Target, a HotDog ACOT-type domain-containing protein from the PVC group: MKTYGHHIIVRQEHLNQYGYLFGGHVLSVIDGLAYIASVRTFPGRNFVTRAIEHAEFMAPARLGDLIEFQFGVERVGITSVVVRVKMFVRCGSCKGTGNLSFDGKIVMVCVDAEGCPVPVERRPAK

Starting design, a 63-residue minibinder: SLLRIVIPHRNSKGENLTVEIVVPLGATSEEMFKVFKAEAERKYGKEASQEIIDKFKIHFGVN

Here is the predicted structure of the unmutated complex.
Amino acid sequence: MKTYGHHIIVRQEHLNQYGYLFGGHVLSVIDGLAYIASVRTFPGRNFVTRAIEHAEFMAPARLGDLIEFQFGVERVGITSVVVRVKMFVRCGSCKGTGNLSFDGKIVMVCVDAEGCPVPVERRPAK
Amino acid sequence: SLLRIVIPHRNSKGENLTVEIVVPLGATSEEMFKVFKAEAERKYGKEASQEIIDKFKIHFGVN
């Protein structure tokens, strides 16, 4: 499985009232990353999110933390793929990969223009 | 469309607690919190569940 990386810095507009990165924003980011992994693995296809089957929230993130996402297609079905997304939180001076703060599995369904499920893999030419 | 949220927590006694809920993808933070609090209290009781309920609030910003 190919794994992609994405980095962000926690900014003030994404904090909840307690000063931590809002879990809803994390879900929004991972939805976009799952789409990216899907279209990079199956170019020319379109995907919609069917479910987030596992959204495990562990360590909170604070203003100015460096966030690293590692994500990729973990499983391929006939009309769907499962993208695994992990999020690591690092302080600015920490070494290593940081603390795992989110781990999730996102089910993406390949769809046509009408939103109907279609196979993710290309069939042989006629 | 479903969202399965898992909150793990290690309490002050060193015990590992875990609460998992399933809600619709469009659920609000307030809706998720109501389900989460009920499940945490069902699983561990009101006193033992207070810390993990507070952890959920930290992630989802509910009062």

The site spans a target strand from R50 to F57, the following loop from M58 to P60, loop residues between N16 and F22, and the helical residues G23, G24 and L27. The binder's first strand pairs with target I52, A55 and F57 through backbone hydrogen bonds. Its second helix and C-terminal tail lie against the two loops and target G23 and F57. Every structure here, and every gain, loss or neutral effect, is a computed estimate rather than a measurement.

## Trial 1: V6R

Should V6R be avoided?

Prediction: Not necessarily; it is neutral, and the starting design stays. Binder V6 rests against target H54 and E56 while its backbone pairs with A55 and F57. Arginine keeps the pairing and adds a salt bridge to E56, but gives up the H54 contact. The gain and loss may cancel.

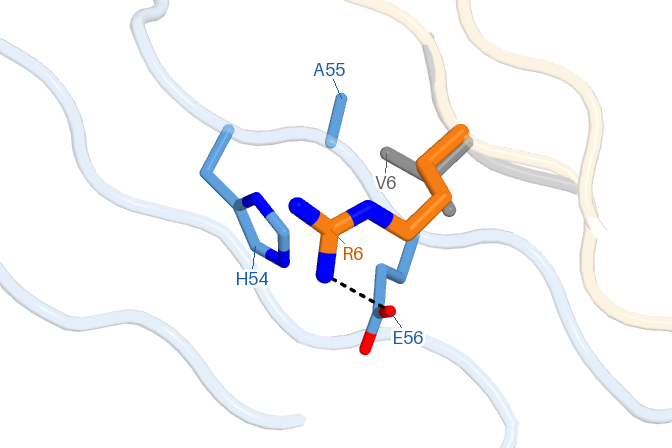
V6R, with the old side chain in gray, the new one in orange, and target H54, A55 and E56 in blue. These views use one predicted model apiece and draw its polar contacts as dashes; a bond that most other predictions lack is treated as absent in the text.

## Trial 2: G61L

Is predicted binding lower or higher after G61L?

Prediction: Lower, so glycine stays. In the binder's tail, G61 makes a backbone hydrogen bond to target Q17. Leucine loses it and only grazes N16, Q17 and Y18. Binder N63 gains some contact with Q17, but the hydrogen bonds from binder V62 to target Y18 and from binder H59 to target M58 disappear. The tail probably needs a bend that glycine adopts more easily.

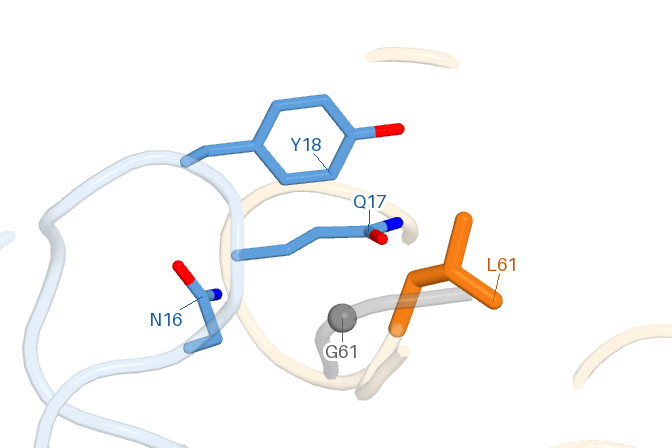
G61L beside target N16, Q17 and Y18.

## Trial 3: L2P

Would the binder be expected to bind better or worse after L2P?

Prediction: Far worse, and the mutation is dropped. L2 begins the binder's first strand, bonding backbone to backbone with target I52. Proline loses that bond and merely brushes target R50. Binder L3, I5 and L25 also lose their contacts with target L27, F57 and I52, respectively. Proline has a constrained backbone and no amide hydrogen, so it likely unseats this end of the strand.

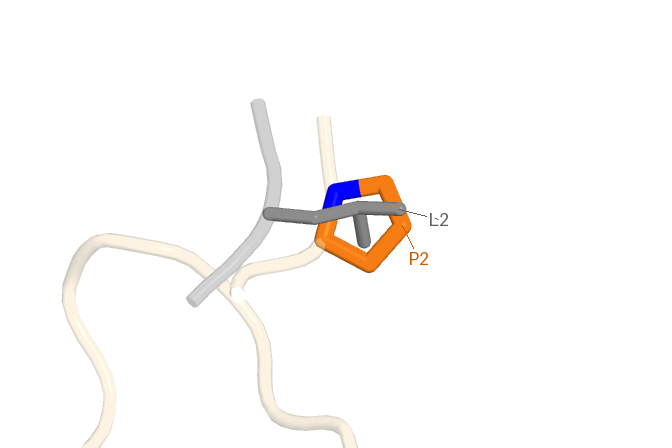
L2P, with the old binder laid onto the new pose and no target residue near enough to draw.

## Trial 4: K57R

Should K57R be avoided?

Prediction: No, it boosts modelled binding and gives the best design so far. K57, in the binder's second helix, lies against target Y18. Arginine keeps the positive charge but makes only glancing contact with that ring. Binder I7 also loosens from target F57, and binder H59 loses its hydrogen bond to target M58. These contacts do not explain the gain.

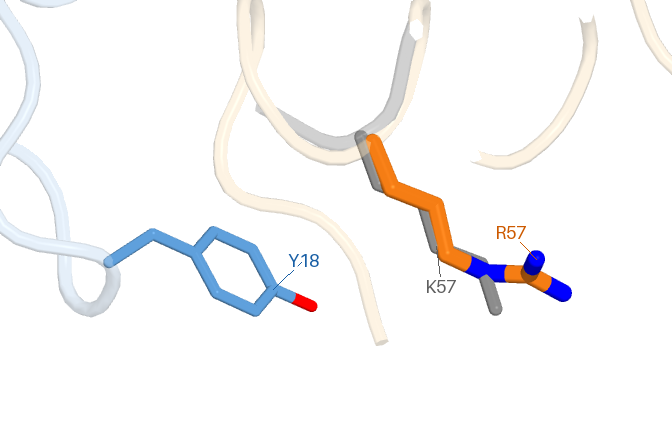
K57R beside target Y18.

## Trial 5: N11S

Is computed binding lower or higher after N11S?

Prediction: Higher, making N11S+K57R the best design so far. Position 11 lies in the binder's first strand, and neither asparagine nor serine has a lasting contact with the target. The smaller side chain may suit the binder's own fold, but the interface offers no direct explanation.

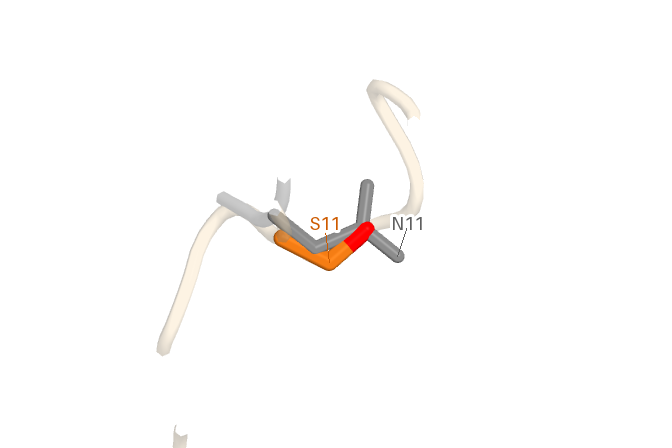
N11S, with no target residue close enough to show.

## Trial 6: S1D

Would modelled binding be better or worse after S1D?

Prediction: Neither; it should be similar, and serine stays. In the best design so far, the binder's first residue only skims target R50, and aspartate does the same. The opposite charges form no salt bridge, perhaps because the chain end is too mobile.

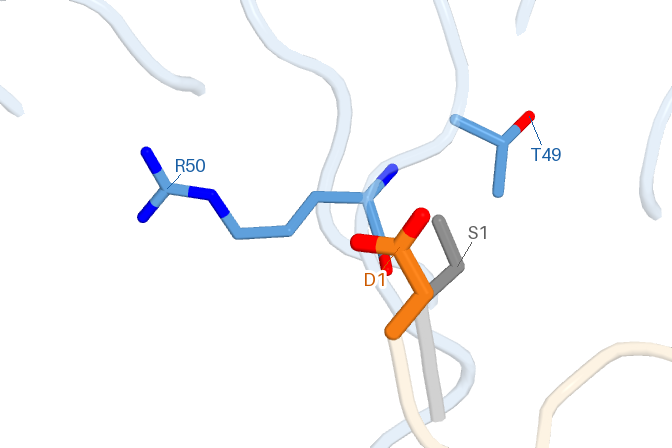
S1D near target T49 and R50.

## Trial 7: F60Y

Is F60Y a mutation to avoid?

Prediction: Yes, computed binding drops sharply, so phenylalanine stays. Binder F60, in the second helix, sits against target G23 and F57. With tyrosine the binder cannot be placed reliably, so its new contacts are unknown. A plausible reading is that this snug, nonpolar spot offers the added hydroxyl neither room nor a hydrogen-bonding partner.

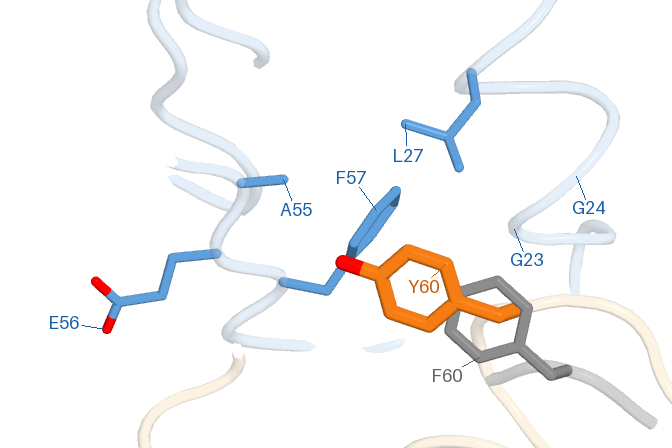
F60Y among target G23, G24, L27, A55, E56 and F57.

## Trial 8: I7K

Is predicted binding lower or higher after I7K?

Prediction: Much lower, and the mutation is discarded. I7, in the binder's first strand, now has only marginal contact with target F57, yet lysine leaves the bound arrangement uncertain. Isoleucine is hydrophobic and favors strands, so it may support the binder's shape in a place where a charge is costly.

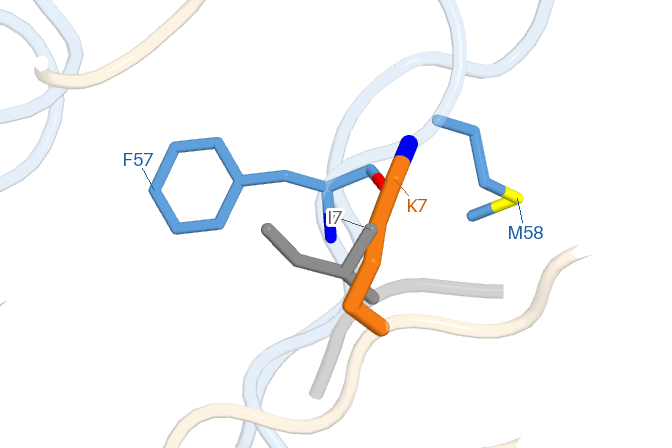
I7K near target F57 and M58.

## Trial 9: V62I

Would the binder be expected to bind better or worse after V62I?

Prediction: Far worse, so valine remains. Both residues make the same backbone hydrogen bond from the binder's tail to target Y18. Nearby, binder H59 trades a contact with target A59 for a hydrogen bond to the M58 backbone. Such small shifts do not explain why one extra methylene costs so much.

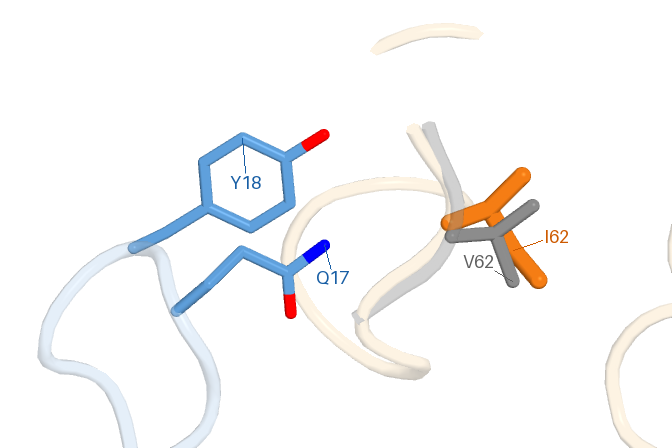
V62I beside target Q17 and Y18.

## Trial 10: V6D

Should V6D be avoided?

Prediction: Yes, modelled binding drops, and valine is kept. Aspartate preserves the backbone pairing with target A55 and F57, but loses valine's contact with H54 and puts a negative charge beside E56. Binder R4 also loses its hydrogen bond to the target E53 backbone. Repulsion is a likely cause, since arginine here also gives up H54 but attracts E56 and comes out even.

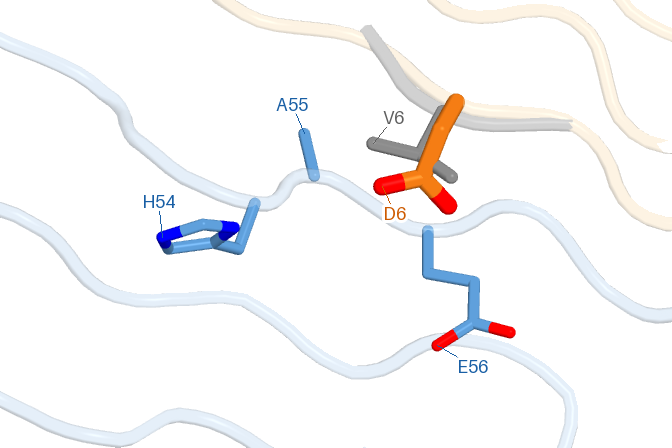
V6D beside target H54, A55 and E56.

## Trial 11: I7R

Is computed binding lower or higher after I7R?

Prediction: Far lower, so isoleucine stays. Binder I7 lightly touches target F57, whereas arginine yields no dependable model of the complex. Lysine behaves alike, which suggests that this position cannot accommodate a long, positively charged side chain.

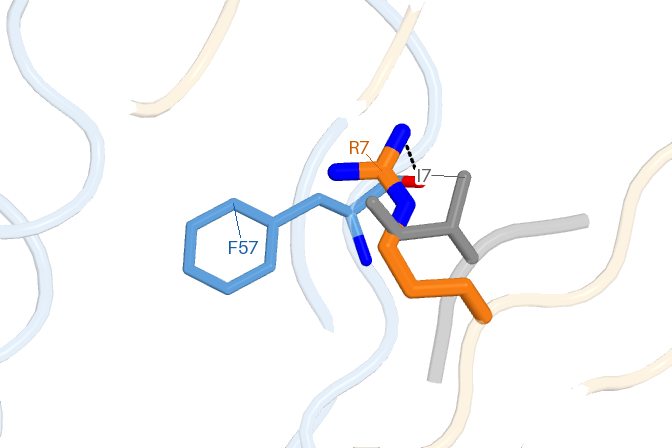
I7R near target F57.

## Trial 12: L2K

Would modelled binding be better or worse after L2K?

Prediction: Better, and L2K+N11S+K57R becomes the best design so far. Lysine keeps leucine's backbone hydrogen bond with target I52, the one that proline loses. No new contact accounts for the gain. With the backbone making the connection, a polar side chain may simply suit this end of the binder's strand better.

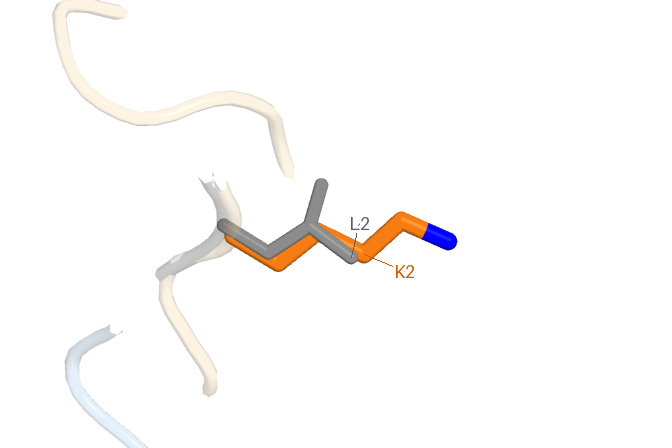
L2K, with no target residue within drawing distance.

## Trial 13: F60I

Is F60I a mutation to avoid?

Prediction: Yes, expected binding falls steeply, and F60 is retained. Phenylalanine meets target G23 and F57, while isoleucine leaves the binder without a trustworthy placement. Hydrophobicity alone seems insufficient. Taken with F60Y, this points to a need for a flat ring with no polar tip, which could lie close against the target's glycine.

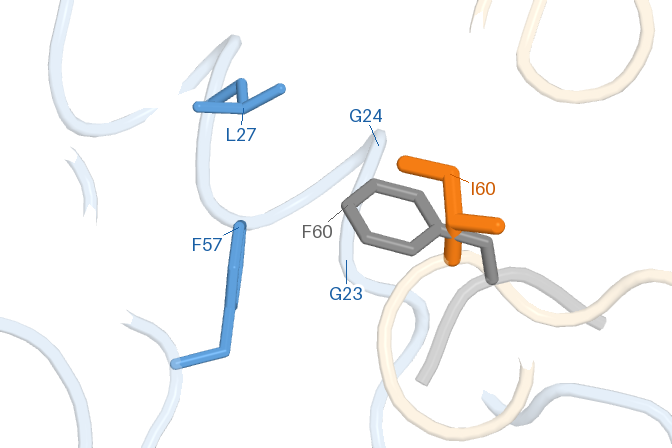
F60I among target G23, G24, L27 and F57.

## Trial 14: L3P

Is predicted binding lower or higher after L3P?

Prediction: Much lower, so leucine stays. Binder L3 nestles against target L27 and I52. Proline reaches only I52, and neighboring binder K2 loses its backbone bond to that residue. As at position 2, proline appears to disrupt strand pairing, here while also shrinking a hydrophobic contact.

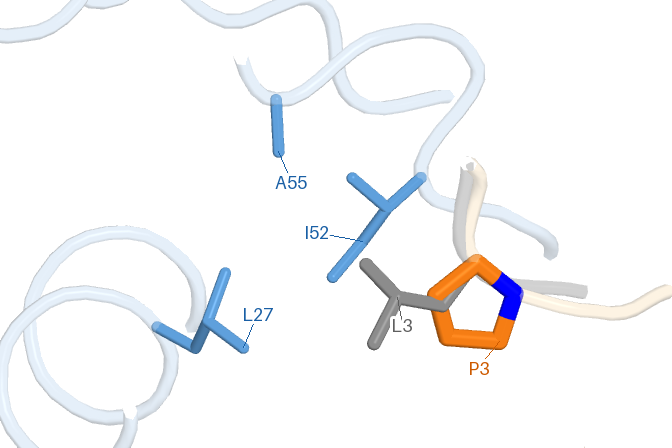
L3P beside target L27, I52 and A55.

## Trial 15: K55W

Would the binder be expected to bind better or worse after K55W?

Prediction: Far worse, and lysine is kept. K55, in the binder's second helix, donates a hydrogen bond to the target M58 backbone. Tryptophan leans on target F57 instead. Some contacts form elsewhere, including binder I58 with target Y18, but I58 leaves target P60, and binder H59 leaves target F57 and A59. The bulky ring probably shifts the helix as well as removing a polar anchor.

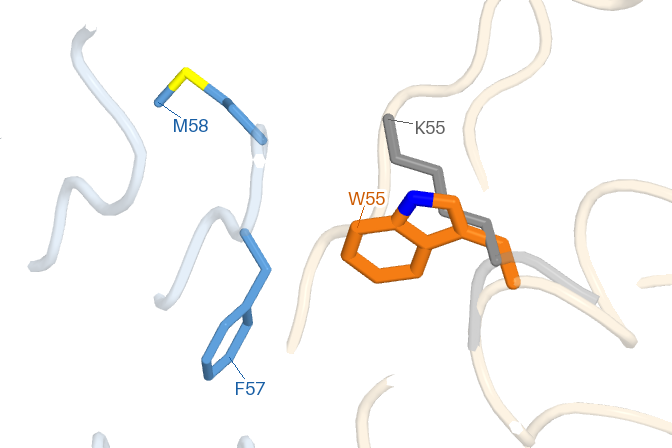
K55W beside target F57 and M58.

## Trial 16: H59I

Should H59I be avoided?

Prediction: Not necessarily; it is neutral, and histidine stays. Binder H59 bonds backbone to backbone with target G23 and touches F57, A59 and P60. Isoleucine keeps the G23 bond and the F57 contact, suggesting that these matter more than the contacts it gives up.

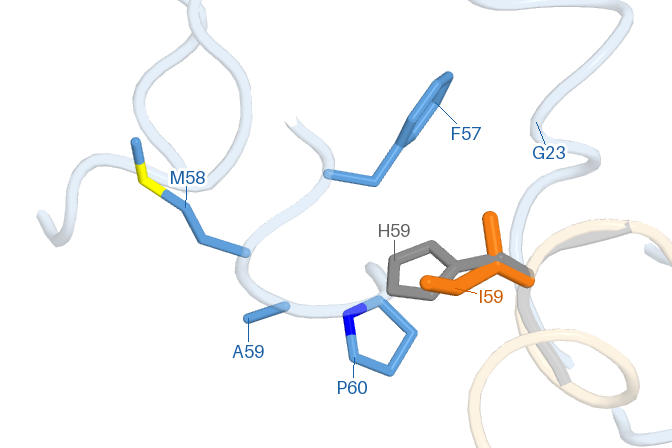
H59I among target G23, F57, M58, A59 and P60.

## Trial 17: R57K

Is computed binding lower or higher after R57K?

Prediction: Neither; it is essentially the same, and arginine remains. Binder R57 by now rests against target Y18, while lysine only grazes N16 and Y18. Reversing K57R thus does not undo the earlier gain. Arginine's advantage may depend on the rest of the sequence, which now includes L2K+N11S.

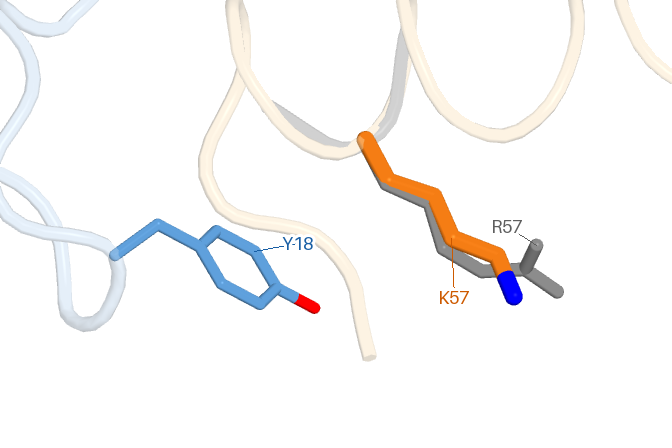
R57K beside target Y18.

## What the target wants

The best design overall is L2K+N11S+K57R, predicted to bind far better than the start: SKLRIVIPHRSSKGENLTVEIVVPLGATSEEMFKVFKAEAERKYGKEASQEIIDKFRIHFGVN

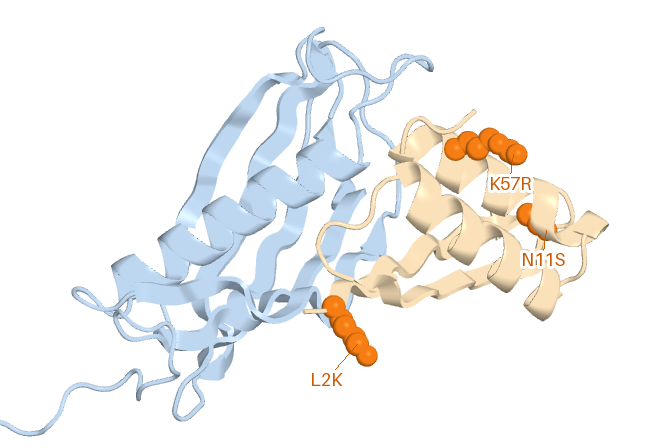
The final complex, with the target in pale blue, the binder in pale orange, and the side chains of L2K+N11S+K57R as orange spheres.

The predictions favor a binder strand whose positions 2, 4 and 6 pair with the backbone of target I52, A55 and F57, with no proline at 2 or 3. Nonpolar side chains accompany the pairing: binder L3 against target L27 and I52, and binder I5 against target F57. Binder position 7 favors isoleucine over lysine or arginine. Position 6 accepts valine or arginine, but aspartate beside target E56 is disfavored.

In the binder's second helix, the predictions favor phenylalanine at 60 over tyrosine or isoleucine, and lysine at 55, bonded to the target M58 backbone, over tryptophan. Binder I58 supplies a hydrophobic contact with target Y20 and P60, while position 59 accepts histidine or isoleucine. The tail fares best with G61 and V62, whose backbones bond to target Q17 and Y18; the larger residues tried there lower predicted binding.

The computed gains come from binder K2, S11 and, less consistently, R57. None has a clear explanation in new contacts, and all leave the strand pairing and the F60 contacts in place.